# Side-chain replacements in a nanobody against a DUF2185 protein

The target is a DUF2185 domain-containing protein from *Sphingobacterium*, or possibly one domain of it. The site combines strands bearing aromatic and aliphatic side chains, an acidic loop, a helical glutamate and the C-terminal tail of the chain shown.

Target sequence: MELINYFSDANEAVLTTSFVLNKTDQITRVYHHLEDGMWEFISDRAVEESDYKVISMEEILNTDEELLSLSDMERGFFAYRKEPNGTFEIKPSIL

Starting nanobody (VHH), 122 residues: QVQLQESGGGLVQPGGSLRLSCAASGFLFRIQAYSWVRQAPGEGREWVSSIHKITGFKYYDDSVKGRFTIARDNVKNTLYLLMDSLKSDDTAVYYCTTRVPSDEPYLYEYVWGQGTQVTVSS

The predicted pose of the binder on its target:
């Protein structure tokens, strides 16, 4: 089963952090930004500028199968979960 | 607060070029991303291009790739959009906008300029 079948473009650039990539942190927030459609996959950790990374959608989806449930999340929303492997709750991201 | 002021719009012929500018002032440390968005009369807002403040990653709508270039001057705090090979369907009011954290946890808000008109007509 191809992970890319749940998202429009597996090569699409997305934002994350080095702590997510090195498995120190679990993904707890996922944004689909309103203005440009950029996806951001981050943890609750406060991070420095050098910690941000740009990678492919395919790469980040390979880190956590629960991310596939977010394929229909529209721009202007974010998903949040308290626990690793928990179900994401989807909310508007714009005040 | 953050304030944005666009300039550089005007009337050009098809195939022409323009450079739009967006001067940013205020609490600039709150800015997370800069974007150009355009709106033709009677239409919704259409995203054109963005640059992420931290990573510097630039990205473009498919309709403008290869023709438009986004750039930022950190010294002048100015965002640019260099538009080449302009077409009639590029006619729109062009806005710069920024995404900033809101006072509500995890939520964002947007700051918008007043826009600058670009008209491509023979």
């Amino acid at each position: 089963m191809e992970l890319i079948n749940y998202f429009s473009d597996a090569n699409e650039a997305v934002l994350t952090t080095s702590f997510v990539l090195n498995k120190t942190d679990q993904i707890t927030r996922v944004y689909h930004h309103l203005e440009d459609g950029m996806w951001e996959f981050i943890s609750d950790r406060a991070v420095e500028e050098s910690d941000y990374k740009v990678i492919s959608m395919e790469e980040i989806l390979n880190t956590d199968e629960e991310l596939l449930s977010l394929s229909d999340m529209e721009r202007g929303f974010f998903a949040y979960r308290k626990e690793p492997n928990g179900t994401f709750e989807i909310k508007p991201s714009i005040l | 607060q953050v304030q944005l002021q666009e300039s550089g719009g005007g009337l050009v012929q098809p195939g022409g070029s323009l450079r739009l500018s967006c001067a940013a002032s205020g609490f600039l440390f709150r800015i997370q991303a800069y974007s150009w968005v355009r709106q033709a009369p009677g239409e919704g807002r259409e995203w054109v291009s963005s640059i992420h403040k931290i990573t510097g990653f630039k990205y473009y709508d498919d309709s403008v790739k290869g023709r438009f270039t986004i750039a930022r001057d950190n010294v002048k705090n100015t965002l640019y959009l260099l538009m080449d090979s302009l077409k009639s369907d590029d006619t729109a009011v062009y806005y710069c906008t920024t995404r900033v954290p809101s006072d509500e946890p995890y939520l964002y808000e947007y700051v918008w300029g007043q826009g600058t008109q670009v008209t491509v007509s023979s």

Numbering is sequential along each chain and follows no antibody scheme. Structures and outcomes alike are computed, not measured, with each effect obtained by comparing the scores of predicted interfaces. Each design is made from, and judged against, the best so far, called the parent sequence.

## Ser102Gly

What happens when the binder's Ser102, in CDR3, loses its side chain?

Ser102Gly is predicted to be deleterious. Serine rests against Leu95, the target's last residue, whereas glycine hardly reaches it. The lost contact may explain the cost, as may the extra freedom glycine gives the loop. Serine stays.

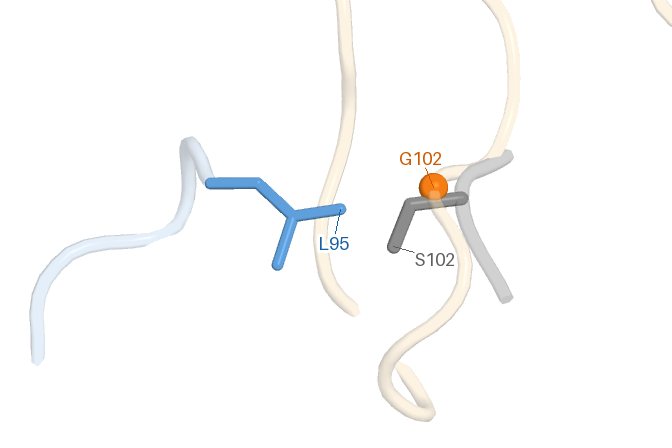
Ser102Gly beside target Leu95, with the old side chain gray, the new one orange and target residues blue. Throughout, dashed lines are the polar contacts of just the one model drawn; the description keeps to bonds found in a majority of the models.

## Ser35Asp + Arg99Thr + Tyr110Ile

How does the binder fare with aspartate at position 35 in CDR1, and threonine at 99 and isoleucine at 110 in CDR3?

This design is far inferior by the score. In the parent sequence, Ser35 grazes target Glu35, Arg99 forms a salt bridge with it, and Tyr110 hydrogen-bonds to it. The variant cannot be placed reliably on the target. Removing two partners of a carboxylate while adding a negative charge nearby is plausibly unfavorable, but the three effects cannot be separated here.

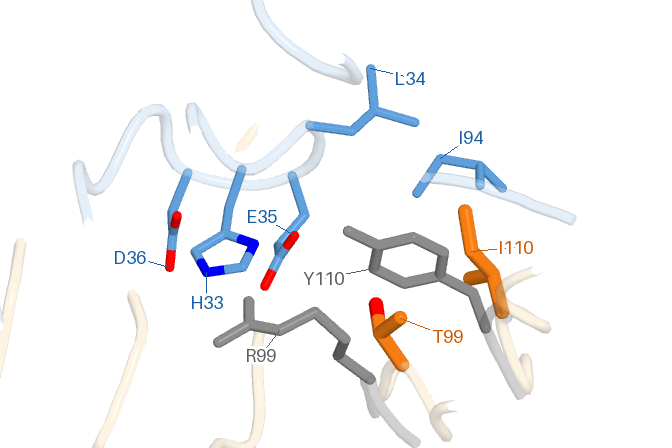
Arg99Thr + Tyr110Ile laid onto the earlier pose, with target His33, Leu34, Glu35, Asp36 and Ile94.

## Leu107Thr

What does threonine do in place of Leu107 in the binder's CDR3?

The replacement is predicted to be strongly deleterious. Leucine nestles against target Phe78, Ser93 and Leu95, a largely nonpolar patch, and with threonine no dependable complex emerges. A shorter side chain bearing a hydroxyl probably covers this patch poorly.

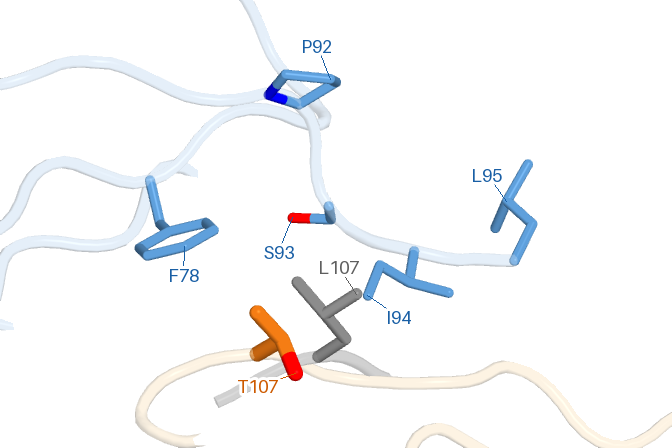
Leu107Thr with target Phe78 and Pro92 through Leu95.

## Arg99Ile

How does isoleucine compare with arginine at binder position 99?

Arg99Ile is markedly inferior by the score. Arginine lies along target His33 and Glu35 and pairs its positive charge with the glutamate. Isoleucine offers neither that charge nor that reach, which may be why the binder's placement becomes uncertain.

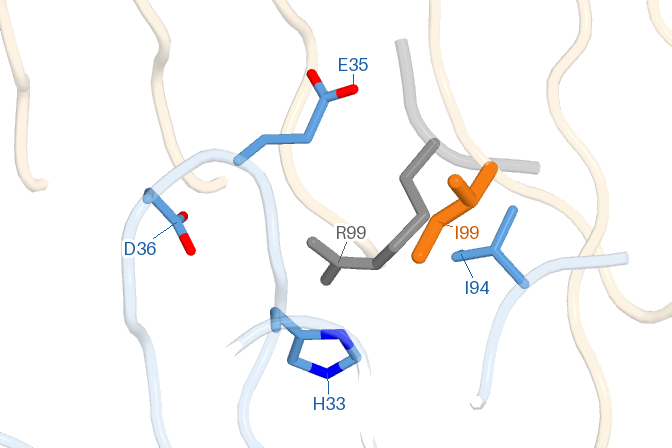
Arg99Ile with target His33, Glu35, Asp36 and Ile94.

## Tyr106Ser

What follows from exchanging the binder's Tyr106, in CDR3, for serine?

The predicted effect is strongly deleterious. Tyrosine sits against target Arg29, Phe78 and Tyr80, while its backbone hydrogen-bonds to target Tyr31. The serine design has no trustworthy bound arrangement. Serine retains a hydroxyl, so the likelier loss is the broad ring, which suits both aromatic neighbors and arginine.

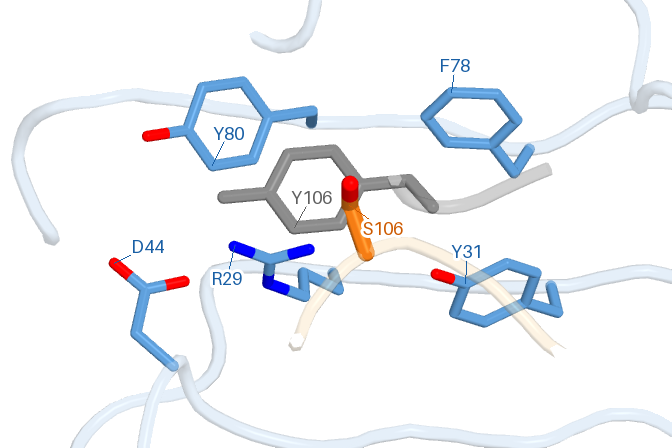
Tyr106Ser with target Arg29, Tyr31, Asp44, Phe78 and Tyr80.

## Arg99Val

What is the effect of valine at binder position 99?

Arg99Val falls far below the parent sequence by the score, and its binding geometry is unresolved. Like isoleucine, valine branches close to the backbone and cannot form the salt bridge to target Glu35. Nonpolar bulk seems a poor substitute beside this acidic loop.

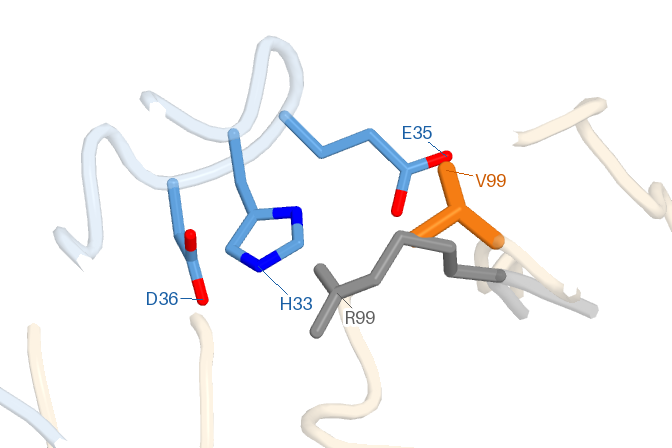
Arg99Val with target His33, Glu35 and Asp36.

## Ile54Leu + Thr55Val + Leu107Glu

How do leucine at 54 and valine at 55 in the binder's CDR2 combine with glutamate at 107?

Together they are predicted to be strongly deleterious. In the parent sequence, Ile54 touches target Glu49 and Tyr52, and Thr55 touches target Tyr52 and Val54. The variant's placement is too doubtful to assign new contacts. A carboxylate facing target Phe78 and Leu95 is the natural suspect, given the result with Leu107Thr, but this design does not isolate it.

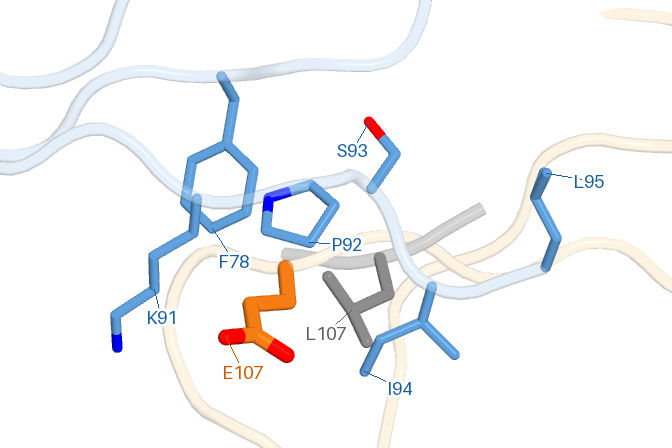
Leu107Glu with target Phe78 and Lys91 through Leu95.

## Tyr106Gly

Where does glycine at binder position 106 leave the design?

Tyr106Gly leaves it far inferior by the score, without a reliable complex. Glycine could in principle keep the backbone hydrogen bond to target Tyr31, but has nothing to lay against target Arg29, Phe78 and Tyr80. This again suggests that the ring matters, although loop flexibility may contribute.

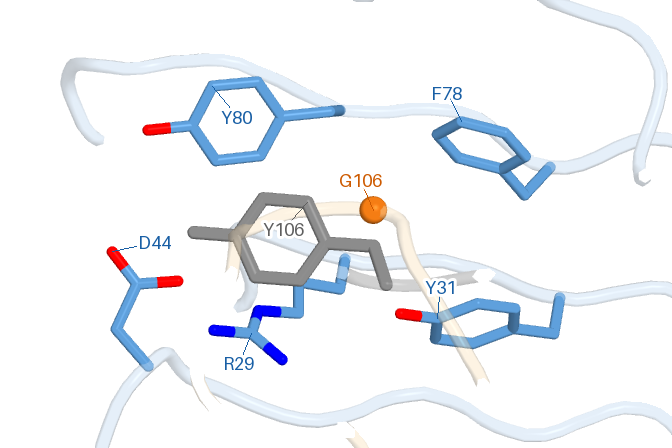
Tyr106Gly with target Arg29, Tyr31, Asp44, Phe78 and Tyr80.

## Tyr106Glu

What happens if binder position 106 carries negatively charged glutamate?

Tyr106Glu is also predicted to be strongly deleterious. Glutamate might conceivably pair with target Arg29, but no credible bound structure supports that idea, and it is a poor match for target Phe78 and Tyr80. Serine, glycine and glutamate all lack an aromatic face, the simplest explanation for their shared outcome.

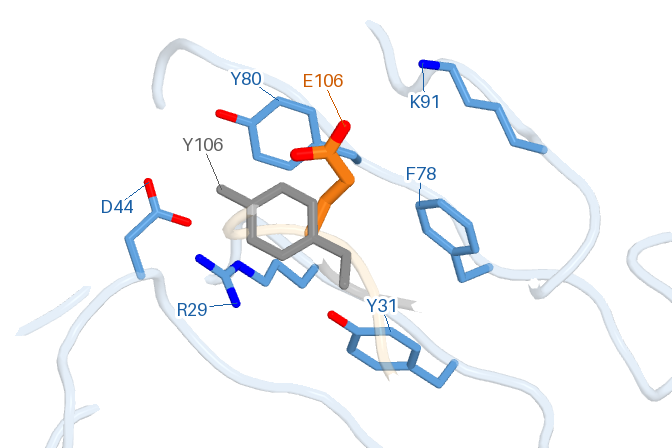
Tyr106Glu with target Arg29, Tyr31, Phe78, Tyr80 and Lys91.

## Leu107His

How does histidine perform in place of the binder's Leu107?

Leu107His is inferior by the score, though less so than threonine. Histidine still meets target Phe78, Ser93 and Leu95, and adds a hydrogen bond to the backbone of target Pro92. However, binder Ser102 loses its contact with target Leu95, binder Tyr108 loses its backbone hydrogen bond to that residue, and binder Arg99 fits less closely against target Glu35. The ring appears to fill the space while unsettling its neighbors, so leucine is kept.

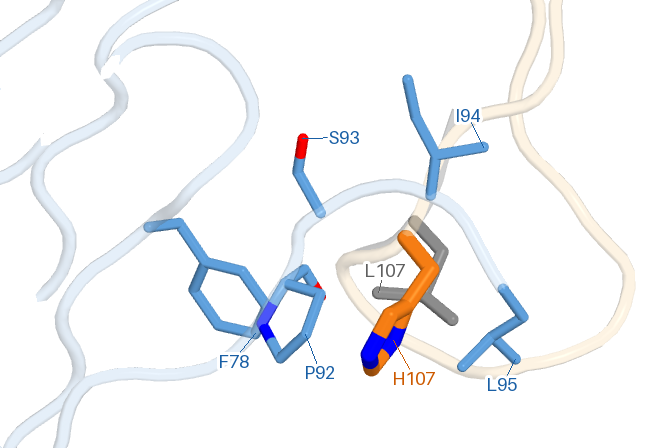
Leu107His with target Phe78 and Pro92 through Leu95.

## Tyr108Ile

What results from replacing Tyr108 in the binder's CDR3 with isoleucine?

The prediction is strongly deleterious. The tyrosine leans on target Tyr31 and His33, and its backbone hydrogen-bonds to the backbones of target Ser93 and Leu95. With isoleucine, the binder finds no well-defined position. Backbone bonds do not chemically require tyrosine, but its ring may hold this segment where they can form.

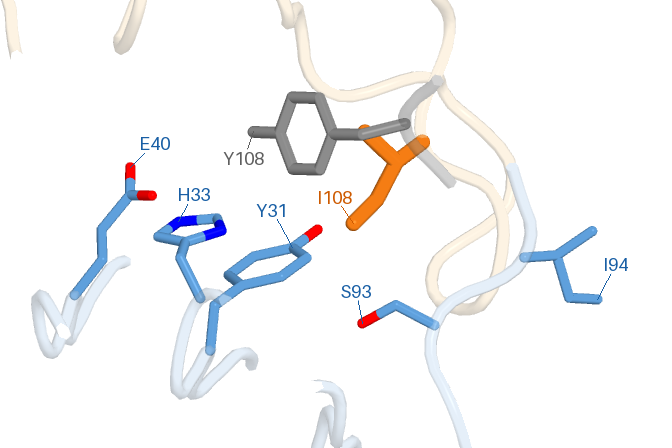
Tyr108Ile with target Tyr31, His33, Glu40, Ser93 and Ile94.

## Tyr59Met

What does methionine do in place of Tyr59 in the binder's CDR2?

Tyr59Met is predicted to be beneficial and enters the parent sequence. Tyrosine contacts target Asp36 and Met38 and hydrogen-bonds to the aspartate. Methionine keeps both neighbors but gives up the bond. Its flexible chain may fit them more comfortably, although the contacts alone do not explain the gain.

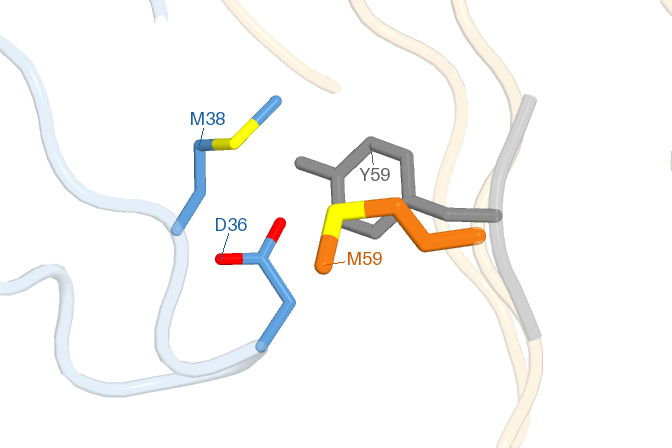
Tyr59Met with target Asp36 and Met38.

## Leu107Gly

With Met59 in place, how does the binder respond to glycine at 107?

Leu107Gly is far inferior by the score. Where leucine spans target Phe78, Ser93 and Leu95, glycine only brushes Ser93. Target Leu95 also loses its contact with binder Ser102 and its backbone hydrogen bond with binder Tyr108. Histidine brings these same two losses, suggesting that leucine helps align CDR3 with the target's tail.

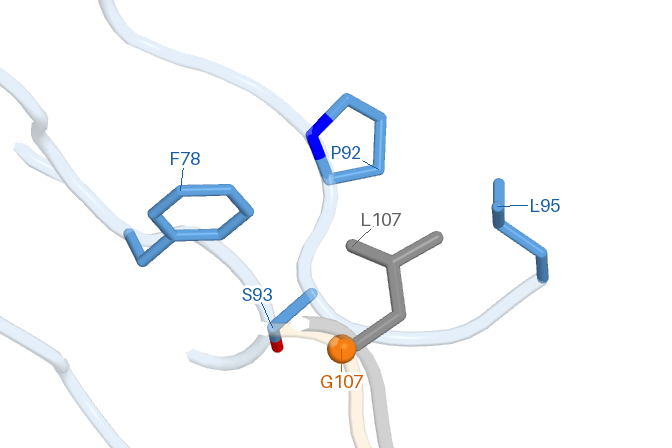
Leu107Gly with target Phe78, Pro92, Ser93 and Leu95.

## Arg99Met

How does long, unbranched methionine fare at binder position 99?

Arg99Met is predicted to be strongly deleterious. In this parent sequence, arginine hydrogen-bonds to target His33 besides forming its salt bridge with target Glu35. Methionine mimics arginine's flexible stem, yet gives no convincing complex. Alongside isoleucine and valine, this points to the charged, hydrogen-bonding tip as the important feature.

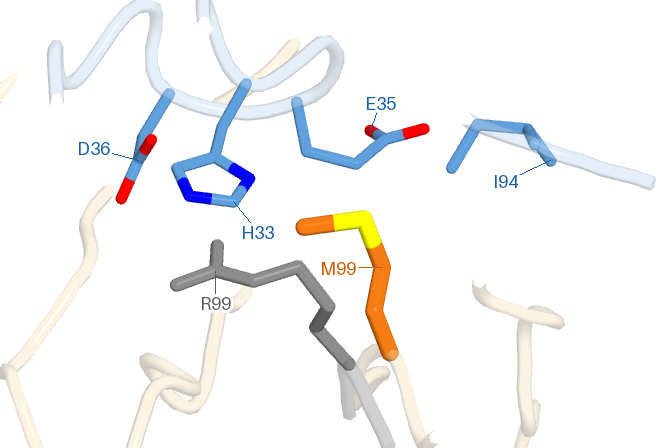
Arg99Met with target His33, Glu35, Asp36 and Ile94.

## Tyr110Val

What changes when the binder's Tyr110 becomes valine?

The design is inferior by the score and is set aside. Tyrosine reaches target Leu34, Glu35 and Ile94 and hydrogen-bonds to the glutamate, whereas valine merely touches Glu35. Binder Arg99 gains a salt bridge with target Asp36, but this apparently does not make up for a side chain spanning the acidic loop and the tail.

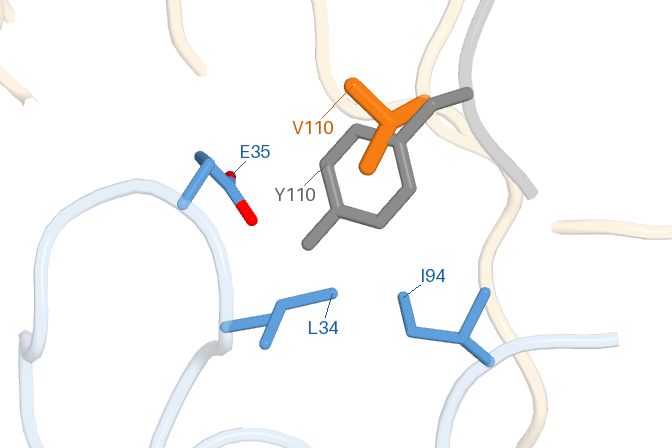
Tyr110Val with target Leu34, Glu35 and Ile94.

## Ala33Thr + Thr55Val + Glu109Tyr

What comes of one replacement in each binder CDR: threonine at 33, valine at 55 and tyrosine at 109?

The combination is superior by the score, and all three are carried forward. Thr55 contacts only target Val54 in the current parent sequence, while valine also meets target Tyr52. Position 33 stays peripheral, now skimming target Asp36 as well as Glu35. Glu109 scarcely meets target Leu95, and Tyr109 makes no consistent target contact.

Elsewhere, binder Gln32 gains a hydrogen bond to target Glu40 and binder Lys53 a salt bridge with target Glu49, while binder Arg99 loses close packing with target Glu35. Exchanging a hydroxyl for a methyl at 55 plausibly suits its nonpolar neighbors, and removing a glutamate may help against an acidic target, but no single replacement can be credited.

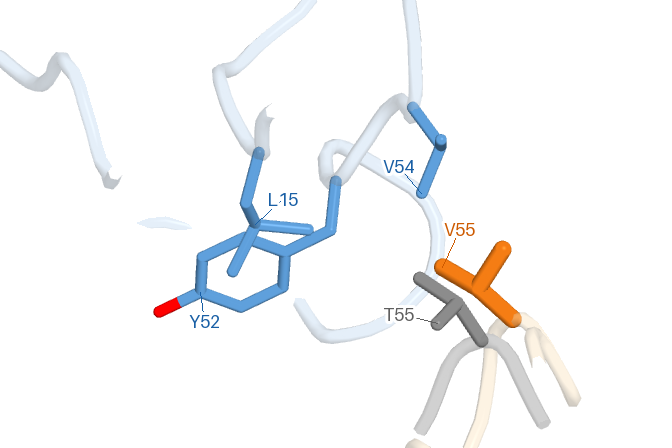
Thr55Val with target Leu15, Tyr52 and Val54.

## Arg99Ala + Leu107His + Tyr110Phe

How does the binder's CDR3 fare with alanine at 99, histidine at 107 and phenylalanine at 110?

This set is predicted to be strongly deleterious, leaving the bound orientation in doubt. Alanine cannot reproduce arginine's bonds to target His33 and Glu35, and phenylalanine lacks tyrosine's hydroxyl for bonding to that glutamate. Histidine at 107 is already unfavorable alone in an earlier parent sequence. The cost of Tyr110Phe itself remains unknown.

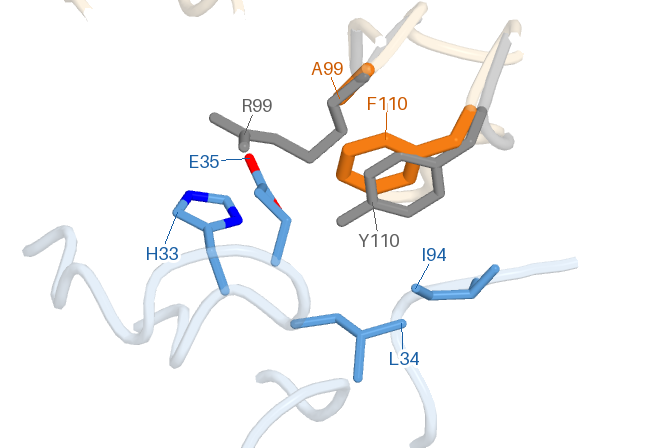
Arg99Ala + Tyr110Phe laid onto the earlier pose, with target His33, Leu34, Glu35 and Ile94.

## Ile54Ala

What is the effect of shortening Ile54 in the binder's CDR2 to alanine?

Ile54Ala is predicted to be beneficial and is retained. Isoleucine contacts only target Glu49 in this parent sequence, and alanine preserves that contact. Binder His52 now settles against target Tyr52, while binder Tyr108 loses touch with target His33. A large hydrophobic group may offer little beside a glutamate, and trimming it could let CDR2 sit closer.

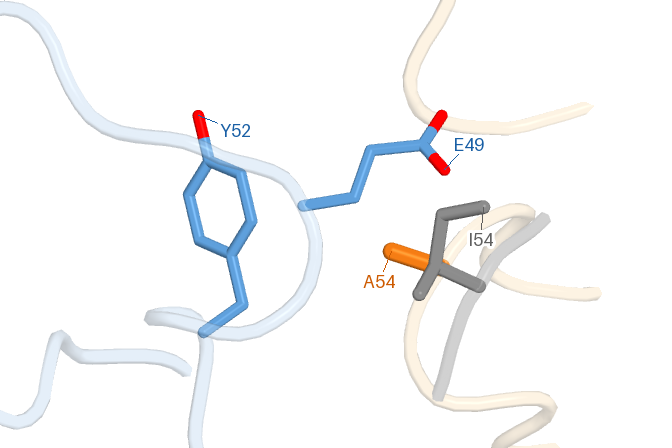
Ile54Ala with target Glu49 and Tyr52.

## Ala33Thr + Ile54Ala + Thr55Val + Tyr59Met + Glu109Tyr

The best design overall carries these five replacements. It is far superior to the start by the score, and its interface is predicted with confidence, though actual binding is untested.

Final sequence: QVQLQESGGGLVQPGGSLRLSCAASGFLFRIQTYSWVRQAPGEGREWVSSIHKAVGFKMYDDSVKGRFTIARDNVKNTLYLLMDSLKSDDTAVYYCTTRVPSDEPYLYYYVWGQGTQVTVSS

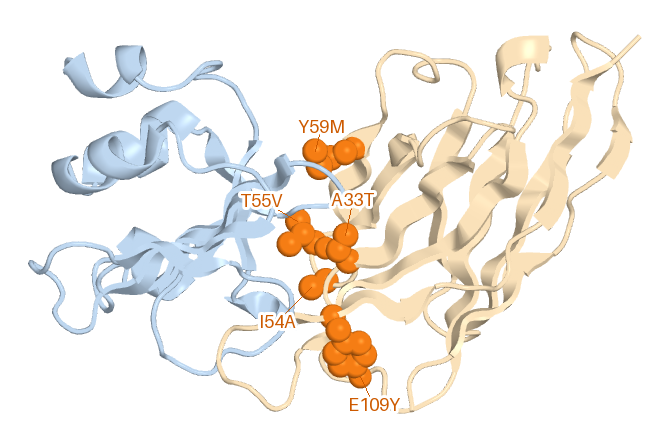
The whole final complex, with the target pale blue, the binder pale orange and side chains that differ from the start as orange spheres.

## What this target wants from a binder

The predictions favor an interface carried by CDR3. Binder position 99 calls for arginine, whose charged tip suits target Glu35 and His33. Tyrosine is favored at 106 against target Arg29, Phe78 and Tyr80, and leucine at 107 against target Phe78 and Leu95. Binder Tyr108 supplies a ring for target Tyr31 and backbone bonds to the tail, while binder Tyr110 spans target Leu34, Glu35 and Ile94. Serine is preferred to glycine at 102.

CDR2 has more room for change. There the predictions favor small alanine at 54 and flexible methionine at 59, with valine at 55 supported only in combination. Around them, binder Trp47 and Ser50 meet the acidic loop, Lys53 pairs with target Glu49, and His52 and Phe57 cover nonpolar residues on the target's strands.

The predictions argue against uncharged replacements at 99, loss of the ring at 106, 108 or 110, and polar or absent side chains at 107. An added hydrogen bond or salt bridge is no assurance of better predicted binding when the surrounding fit is lost.